The target was an NlpC/P60 domain-containing protein from Sphingomonadaceae.

Target sequence: MSSAERAATVVAAARALVGVRFRLHGRSAATGLDCVGLAAVALERAGHGGAVPTRYGLRLSRTAPVEQWLREAGLWPVEDAGPGDLALVRPGPMQLHLMIVVPGGFVHAHAGLGRVVEMPGGSPWPVLGWWRPGEGPA

Starting minibinder sequence: MRVRVIIFRFNLKTGELESFSAEFEVDPNRPPDDIIVALMIVETEYFPGKDPDYIYSHRVINLD

In silico complex, binder last:
Amino acid sequence: MSSAERAATVVAAARALVGVRFRLHGRSAATGLDCVGLAAVALERAGHGGAVPTRYGLRLSRTAPVEQWLREAGLWPVEDAGPGDLALVRPGPMQLHLMIVVPGGFVHAHAGLGRVVEMPGGSPWPVLGWWRPGEGPA
Amino acid sequence: MRVRVIIFRFNLKTGELESFSAEFEVDPNRPPDDIIVALMIVETEYFPGKDPDYIYSHRVINLD
């Protein structure tokens, strides 16, 4: 599968999850997703064979545990965003969040609205990094 | 266990009060941490970037 085909497949999987219920610690589209669950289910449906974490810690003071999870899930840091990448963002001092890059915006799990949404435009929160599925360092 | 989280901010210069709410299912064996997590998430979704011109507060209501 080419890099462009992989990106398109991740985008399609993410967009198919728009409207799925938000659930804290949610890992299933049938019962609800949080941001980690959304990333895991979208990547799995896109054919990416990464490990799904058993925990999600929103009170992280450092990025290292989330970055380790991303590497173990088979994602690699990139300098510039592309469709199908994960955005690691910091909405607050003790908070991390994951979003999926799509053309024109992001798909992410929105707790206040109670569902997965597609958000047009740029990130409302500082971006700490972009993470691309399917390739190791070359 | 179902909870309603309500977040508020009050503008010290204009006197305007804003509020938003969301409902969560929390695991009865996790309630203090999940409630704190829910408050943080909802606050940053609606009130990104704290502003010194505002006072922020919240309320949690058990719906069960």
């Amino acid at each position: 599968m080419s890099s462009a085909e992989r990106a398109a497949t991740v985008v399609a999987a993410a967009r198919a999850l728009v409207g799925v219920r938000f659930r804290l610690h949610g890992r299933s589209a049938a019962t609800g997703l949080d941001c980690v669950g959304l990333a895991a289910v979208a990547l799995e449906r896109a054919g990416h064979g990464g490990a799904v974490p058993t925990r999600y810690g929103l009170r992280l003071s450092r990025t290292a545990p989330v970055e380790q999870w991303l590497r173990e899930a088979g994602l690699w840091p990139v300098e510039d965003a592309g469709p199908g990448d994960l955005a690691l963002v910091r909405p607050g001092p003790m908070q991390l969040h994951l979003m999926i890059v799509v053309p024109g915006g992001f798909v992410h799990a929105h707790a206040g609205l109670g569902r997965v949404v597609e958000m047009p435009g740029g990130s409302p929160w500082p971006v700490l990094g972009w993470w691309r599925p399917g390739e190791g360092p070359a | 266990m179902r909870v309603r989280v309500i977040i508020f901010r009050f503008n010290l210069k204009t006197g305007e009060l804003e509020s938003f709410s969301a409902e969560f299912e929390v695991d009865p064996n996790r309630p203090p941490d999940d409630i704190i997590v829910a408050l943080m998430i909802v606050e940053t979704e609606y009130f990104p970037g704290k502003d010194p011109d505002y006072i922020y507060s919240h309320r949690v209501i058990n719906l069960d």

All structures and binding effects were computed, not measured.

Under Y46L, the first mutation, the interface was predicted to become far weaker. Tyr46, on the binder's helix, had rested against target His110 and Gly112 and hydrogen-bonded to the Gly112 backbone. The variant could not be placed reliably, leaving it unclear whether losing tyrosine or introducing leucine was responsible. The starting sequence remained the working design.

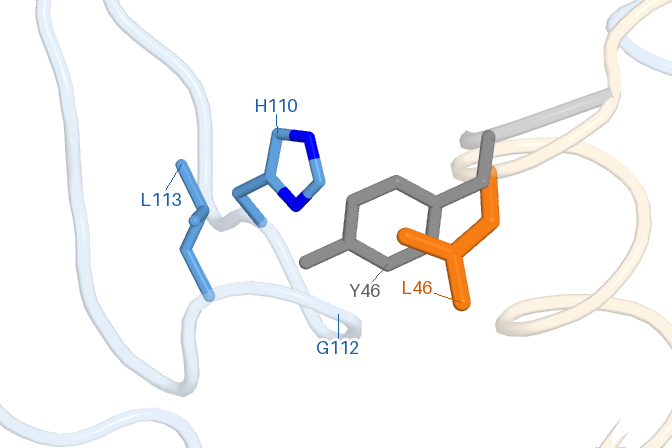
Y46L, with the old side chain in gray, the new in orange, and target His110, Gly112 and Leu113 in blue. In every panel, a dashed line is a polar contact in that particular model; the discussion ignores those that don't recur across predictions.

With V37E, the working design was outperformed in predicted binding, and the mutation was kept. Val37 on the binder's helix had only grazed target Leu24 and Leu58, whereas glutamate packed against target Leu24, His25 and Arg59 and hydrogen-bonded to His25. Its length and negative charge probably suited this partly basic patch. Binder Asp33 gained a backbone hydrogen bond to Arg59, while binder Arg30 and Asp34 lost their bonds to His25.

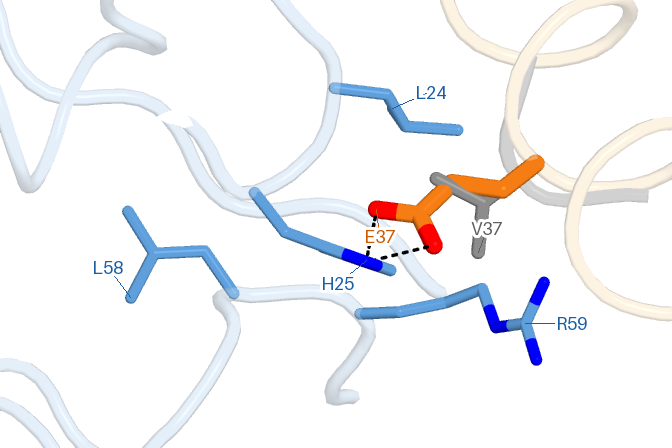
V37E beside target Leu24, His25, Leu58 and Arg59.

The predicted effect of E45Y was strongly detrimental, and it was discarded. Glu45 on the binder's helix had hydrogen-bonded to target His110 and the backbone of Ala111 and Gly112. The variant yielded no dependable complex, plausibly because a bulky ring could not reproduce the carboxylate's bonds.

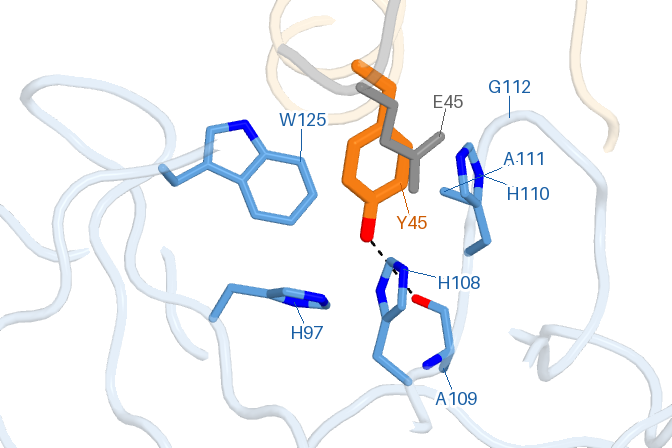
E45Y near target His110, Ala111, Gly112 and Trp125.

With E45K, computed binding went down sharply, so the binder retained Glu45. No reliable binding mode emerged. Lysine donates hydrogen bonds and carries a positive charge, a likely mismatch for a site that had accommodated an acceptor.

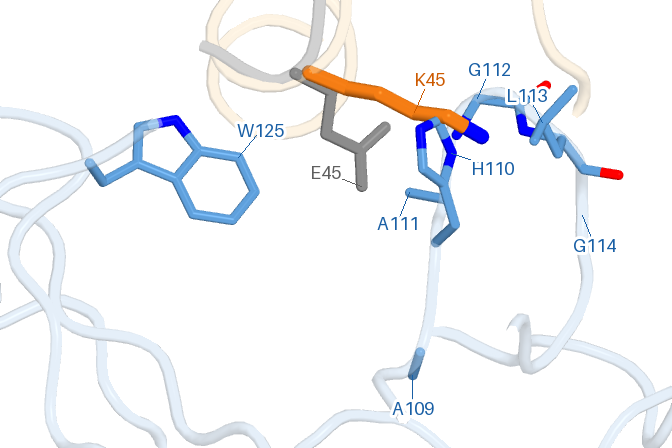
E45K, superimposed on the earlier design's pose, near target His110, Ala111 and Gly112.

The takeaway for A22L/E37Y was that predicted binding deteriorated greatly, and neither mutation was kept. Ala22, on the binder's second strand, had lain against target Gly112, and binder Glu37 against target Leu24, His25 and Arg59. Either larger side chain might have crowded the interface, but the variant's placement was uncertain and their effects were inseparable.

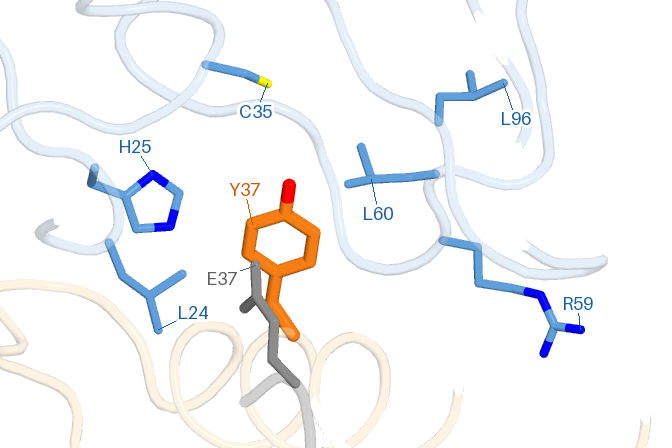
E37Y among target Leu24, His25 and Arg59.

Under E25L, the modelled interface became neither appreciably stronger nor weaker, and the working design was unchanged. Both side chains at this second-strand position only brushed target Arg23. Binder Asp33 lost its salt bridge and backbone hydrogen bond to target Arg59, and binder Glu37 its packing against target His25, suggesting that these contacts were dispensable.

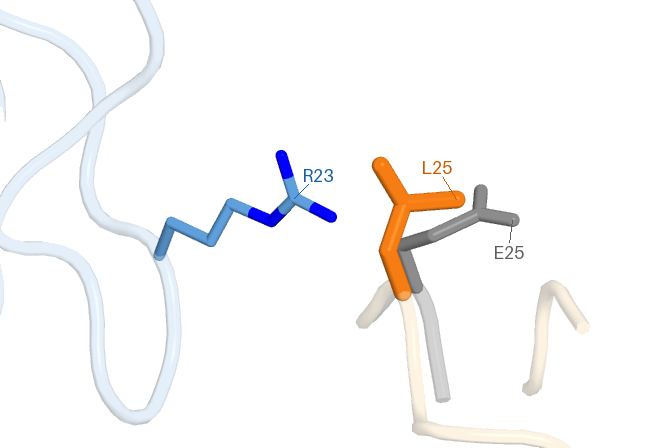
E25L next to target Arg23.

Against M40I/S57W, the working design was predicted to remain much the better binder. Met40 on the binder's helix had reached target Arg59, Met94 and Gln95, while Ser57 on its third strand had no persistent contact. No trustworthy complex was obtained. Isoleucine's branching near the backbone or tryptophan's bulk could have been responsible.

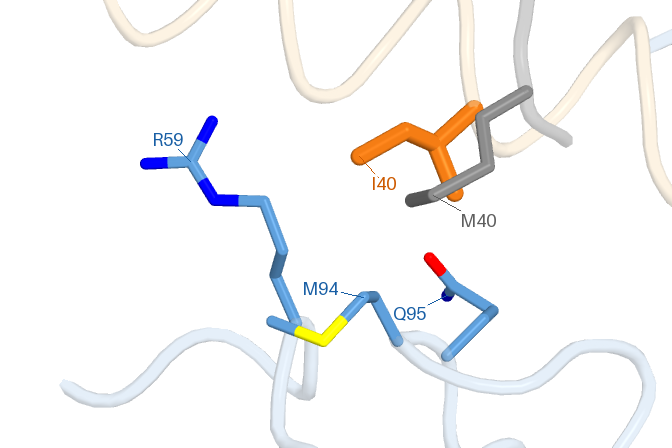
M40I beside target Arg59, Met94 and Gln95.

The effect of I41M on predicted binding was favorable, and it was carried forward. Ile41 on the binder's helix had contacted target Ala111, and methionine additionally reached target Phe22 and Leu24. The longer, flexible chain probably covered this hydrophobic patch more fully. Binder Phe24 also gained contact with target Leu24, and binder Asp34 recovered its hydrogen bond to target His25.

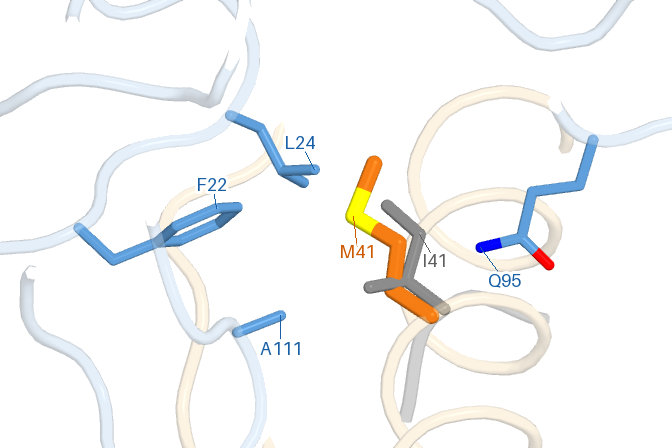
I41M among target Phe22, Leu24, Gln95 and Ala111.

With R30N/T44S, computed binding went up, and both mutations entered the working design. In a binder loop, Arg30 had skimmed target His25, whereas Asn30 made no lasting contact. On the helix, Ser44 preserved threonine's packing against target Pro91, hydrogen bond to Gln95 and backbone bond to Trp125, but no longer packed against Gln95. Removing the methyl group may have allowed the new backbone hydrogen bond between binder Met40 and target Gln95, although neither mutation was tested alone.

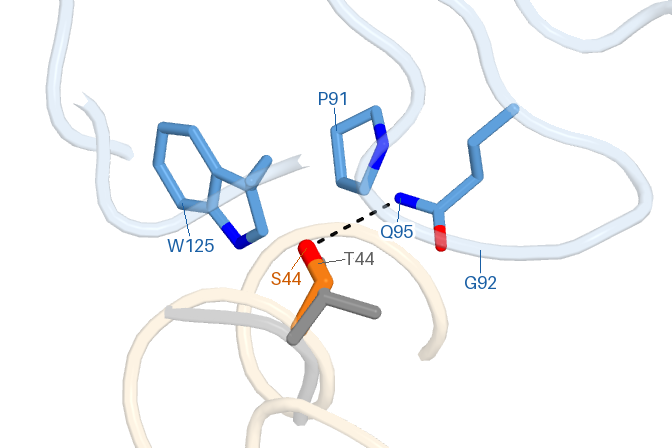
T44S near target Pro91, Gln95 and Trp125.

For A22I/Y46L/P48L, the finding was a severe deterioration in predicted binding, and the set was dropped. Binder Ala22 and Tyr46 had both met target Gly112, while binder loop residue Pro48 had scarcely reached target Trp125. The variant had no well-defined placement. Y46L had been damaging alone and might have sufficed here.

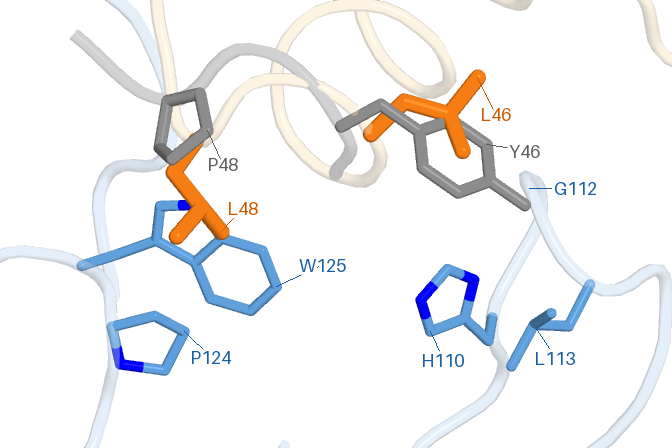
Y46L/P48L beside target His110, Gly112, Pro124 and Trp125.

Under M40L, the interface was predicted to be about as strong as before, and the binder kept Met40. Leucine maintained packing against target Arg59 and Gln95 and the backbone bond to Gln95. Contact with target Met94 and the salt bridge from binder Asp33 to Arg59 disappeared at little apparent cost.

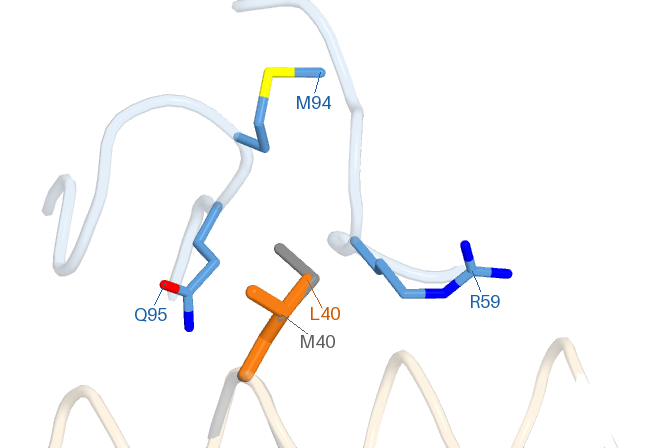
M40L near target Arg59, Met94 and Gln95.

When E37V/M40I/K50Y was tried, the working design stayed far ahead in predicted binding. The variant sat differently on the target. Its Val37 lacked glutamate's hydrogen bond to target His25, neither Val37 nor Ile40 reached target Arg59, and its previously unengaged loop position 50 now met target Arg90 and Pro93. These new contacts apparently did not compensate, though no single mutation could be blamed.

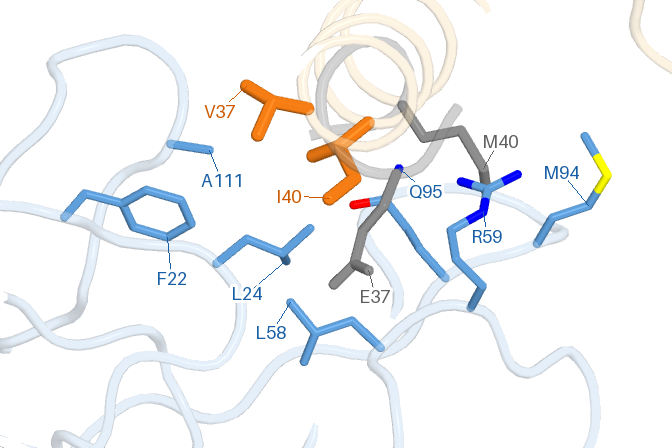
E37V/M40I among target Phe22, Leu24, Arg59, Gln95 and Ala111.

The computed effect of M40Q was highly detrimental, and it was rejected. Glutamine still lay against target Gln95, but the backbone bond to it was lost, as was packing against target Arg59 and Met94. Since leucine had been tolerated, the position seemed to prefer a nonpolar chain to an amide.

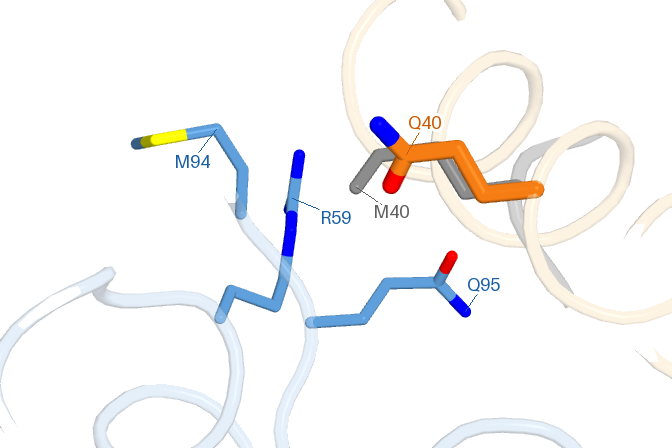
M40Q alongside target Arg59, Met94 and Gln95.

With F24L, predicted binding went down, so phenylalanine stayed. From the binder's second strand, its ring had spanned target Phe22, Leu24 and Ala111, whereas leucine reached only Phe22, probably covering too little of the hydrophobic patch. Binder Val42 gained contact with target Ala111, and binder Glu37 lost its bond to target His25.

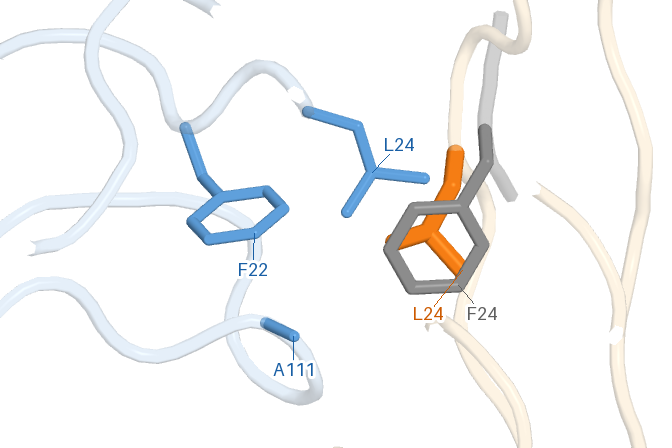
Binder F24L beside target Phe22, Leu24 and Ala111.

The takeaway for E45L was that modelled binding deteriorated steeply, and it was set aside. Leucine could form none of glutamate's side-chain hydrogen bonds to target His110, Ala111 and Gly112, and no convincing complex emerged. Together with the tyrosine and lysine rounds, this pointed to a need for the carboxylate.

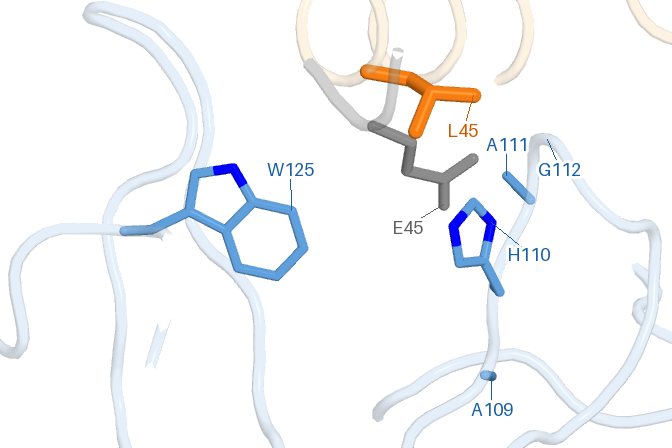
E45L near target His110, Ala111, Gly112 and Trp125.

Under D33R, the predicted strength of the interface was essentially unchanged, and the mutation was not adopted. Asp33 on the binder's helix had formed a salt bridge with target Arg59. Arginine made no stable contact, and binder Met40 also lost touch with Arg59, again suggesting that the charge pair contributed little.

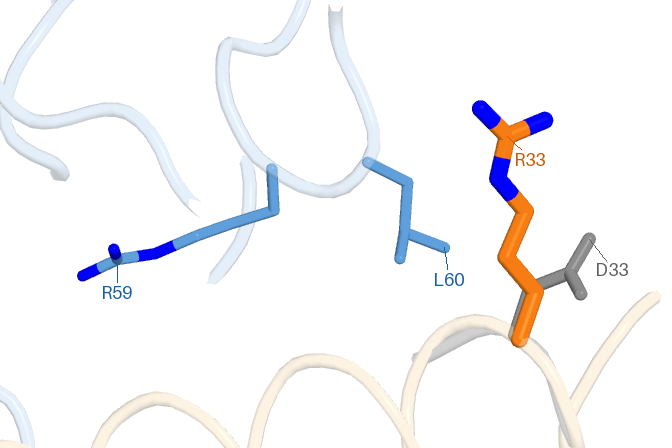
D33R next to target Arg59 and Leu60.

Compared with A22R, the working design remained by far the better predicted binder. Arginine lay against target Gly112 as alanine had, while binder Glu37 lost its hydrogen bond to target His25. The contacts did not readily explain so large an effect, but a long, charged chain may have fitted poorly so near the target backbone.

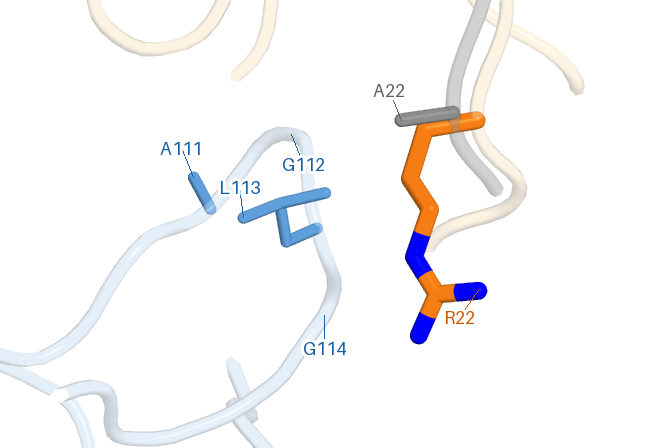
A22R beside target Ala111, Gly112 and Leu113.

The effect of P32R/M40L/Y46T was predicted to be favorable, and all three helix mutations were kept. Binder position 32 had no consistent contact before or after. Binder Leu40 held target Gln95 but gave up Arg59 and Met94, and binder Thr46 lost tyrosine's packing against target His110 and Gly112. Binder Phe20 newly met Gly112, perhaps using the vacated space, while binder Glu37 lost its bond to target His25. M40L alone had been neutral, implicating the other mutations or the combination.

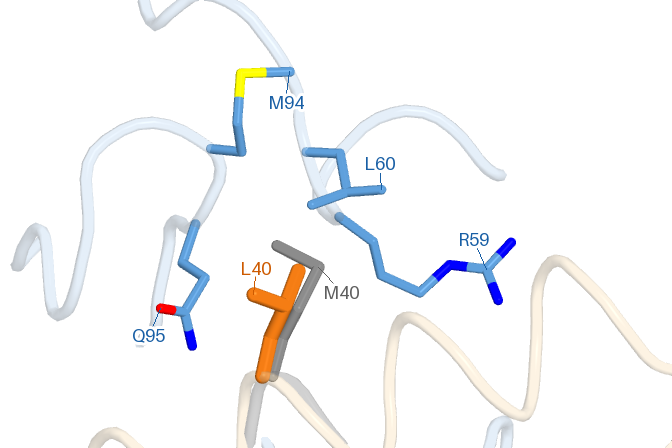
M40L among target Arg59, Leu60, Met94 and Gln95.

With F20W, computed binding went down, and the mutation was discarded. Phe20 on the binder's second strand had rested on target Gly112, whereas tryptophan made no sustained contact, possibly because its larger ring did not fit the same space.

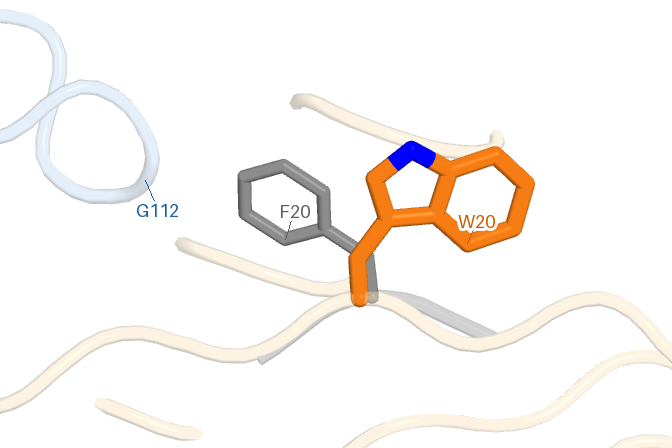
F20W next to target Gly112.

The best design overall carried R30N/P32R/V37E/M40L/I41M/T44S/Y46T. It had a confidently modelled interface and was predicted to bind far better than the starting design.

Final sequence: MRVRVIIFRFNLKTGELESFSAEFEVDPNNPRDDIIEALLMVESETFPGKDPDYIYSHRVINLD

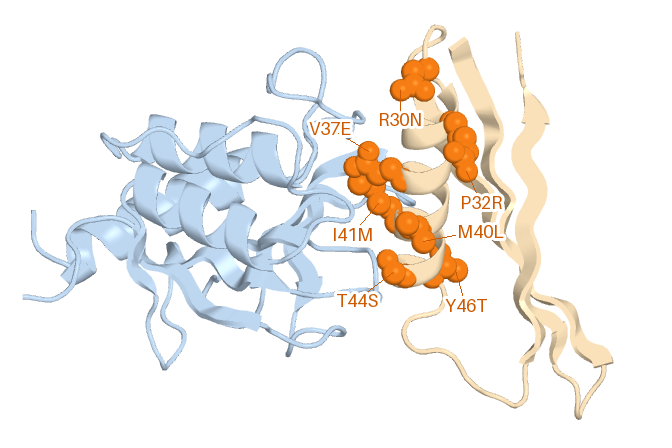
The final complex, with the target pale blue, the binder pale orange and side chains that differ from the start as orange spheres.

For this target, the predictions most clearly favored glutamate at binder position 45, bonded to target His110 and the Ala111 and Gly112 backbone. They also favored binder Phe24 and Met41 over the hydrophobic patch of target Phe22, Leu24 and Ala111, and binder Phe20 and a small Ala22 against target Gly112. Elsewhere on the binder's helix, they preferred Glu37 beside target Leu24 and Arg59, and methionine or leucine at position 40 beside target Gln95, with binder Asp34 and Ser44 supplying hydrogen bonds.

The predictions disfavored aromatic, basic or aliphatic replacements for binder Glu45, arginine and possibly other large residues at 22, glutamine at 40, leucine at 24 and tryptophan at 20. At position 46 they disfavored leucine, although threonine was accommodated in combination with other mutations.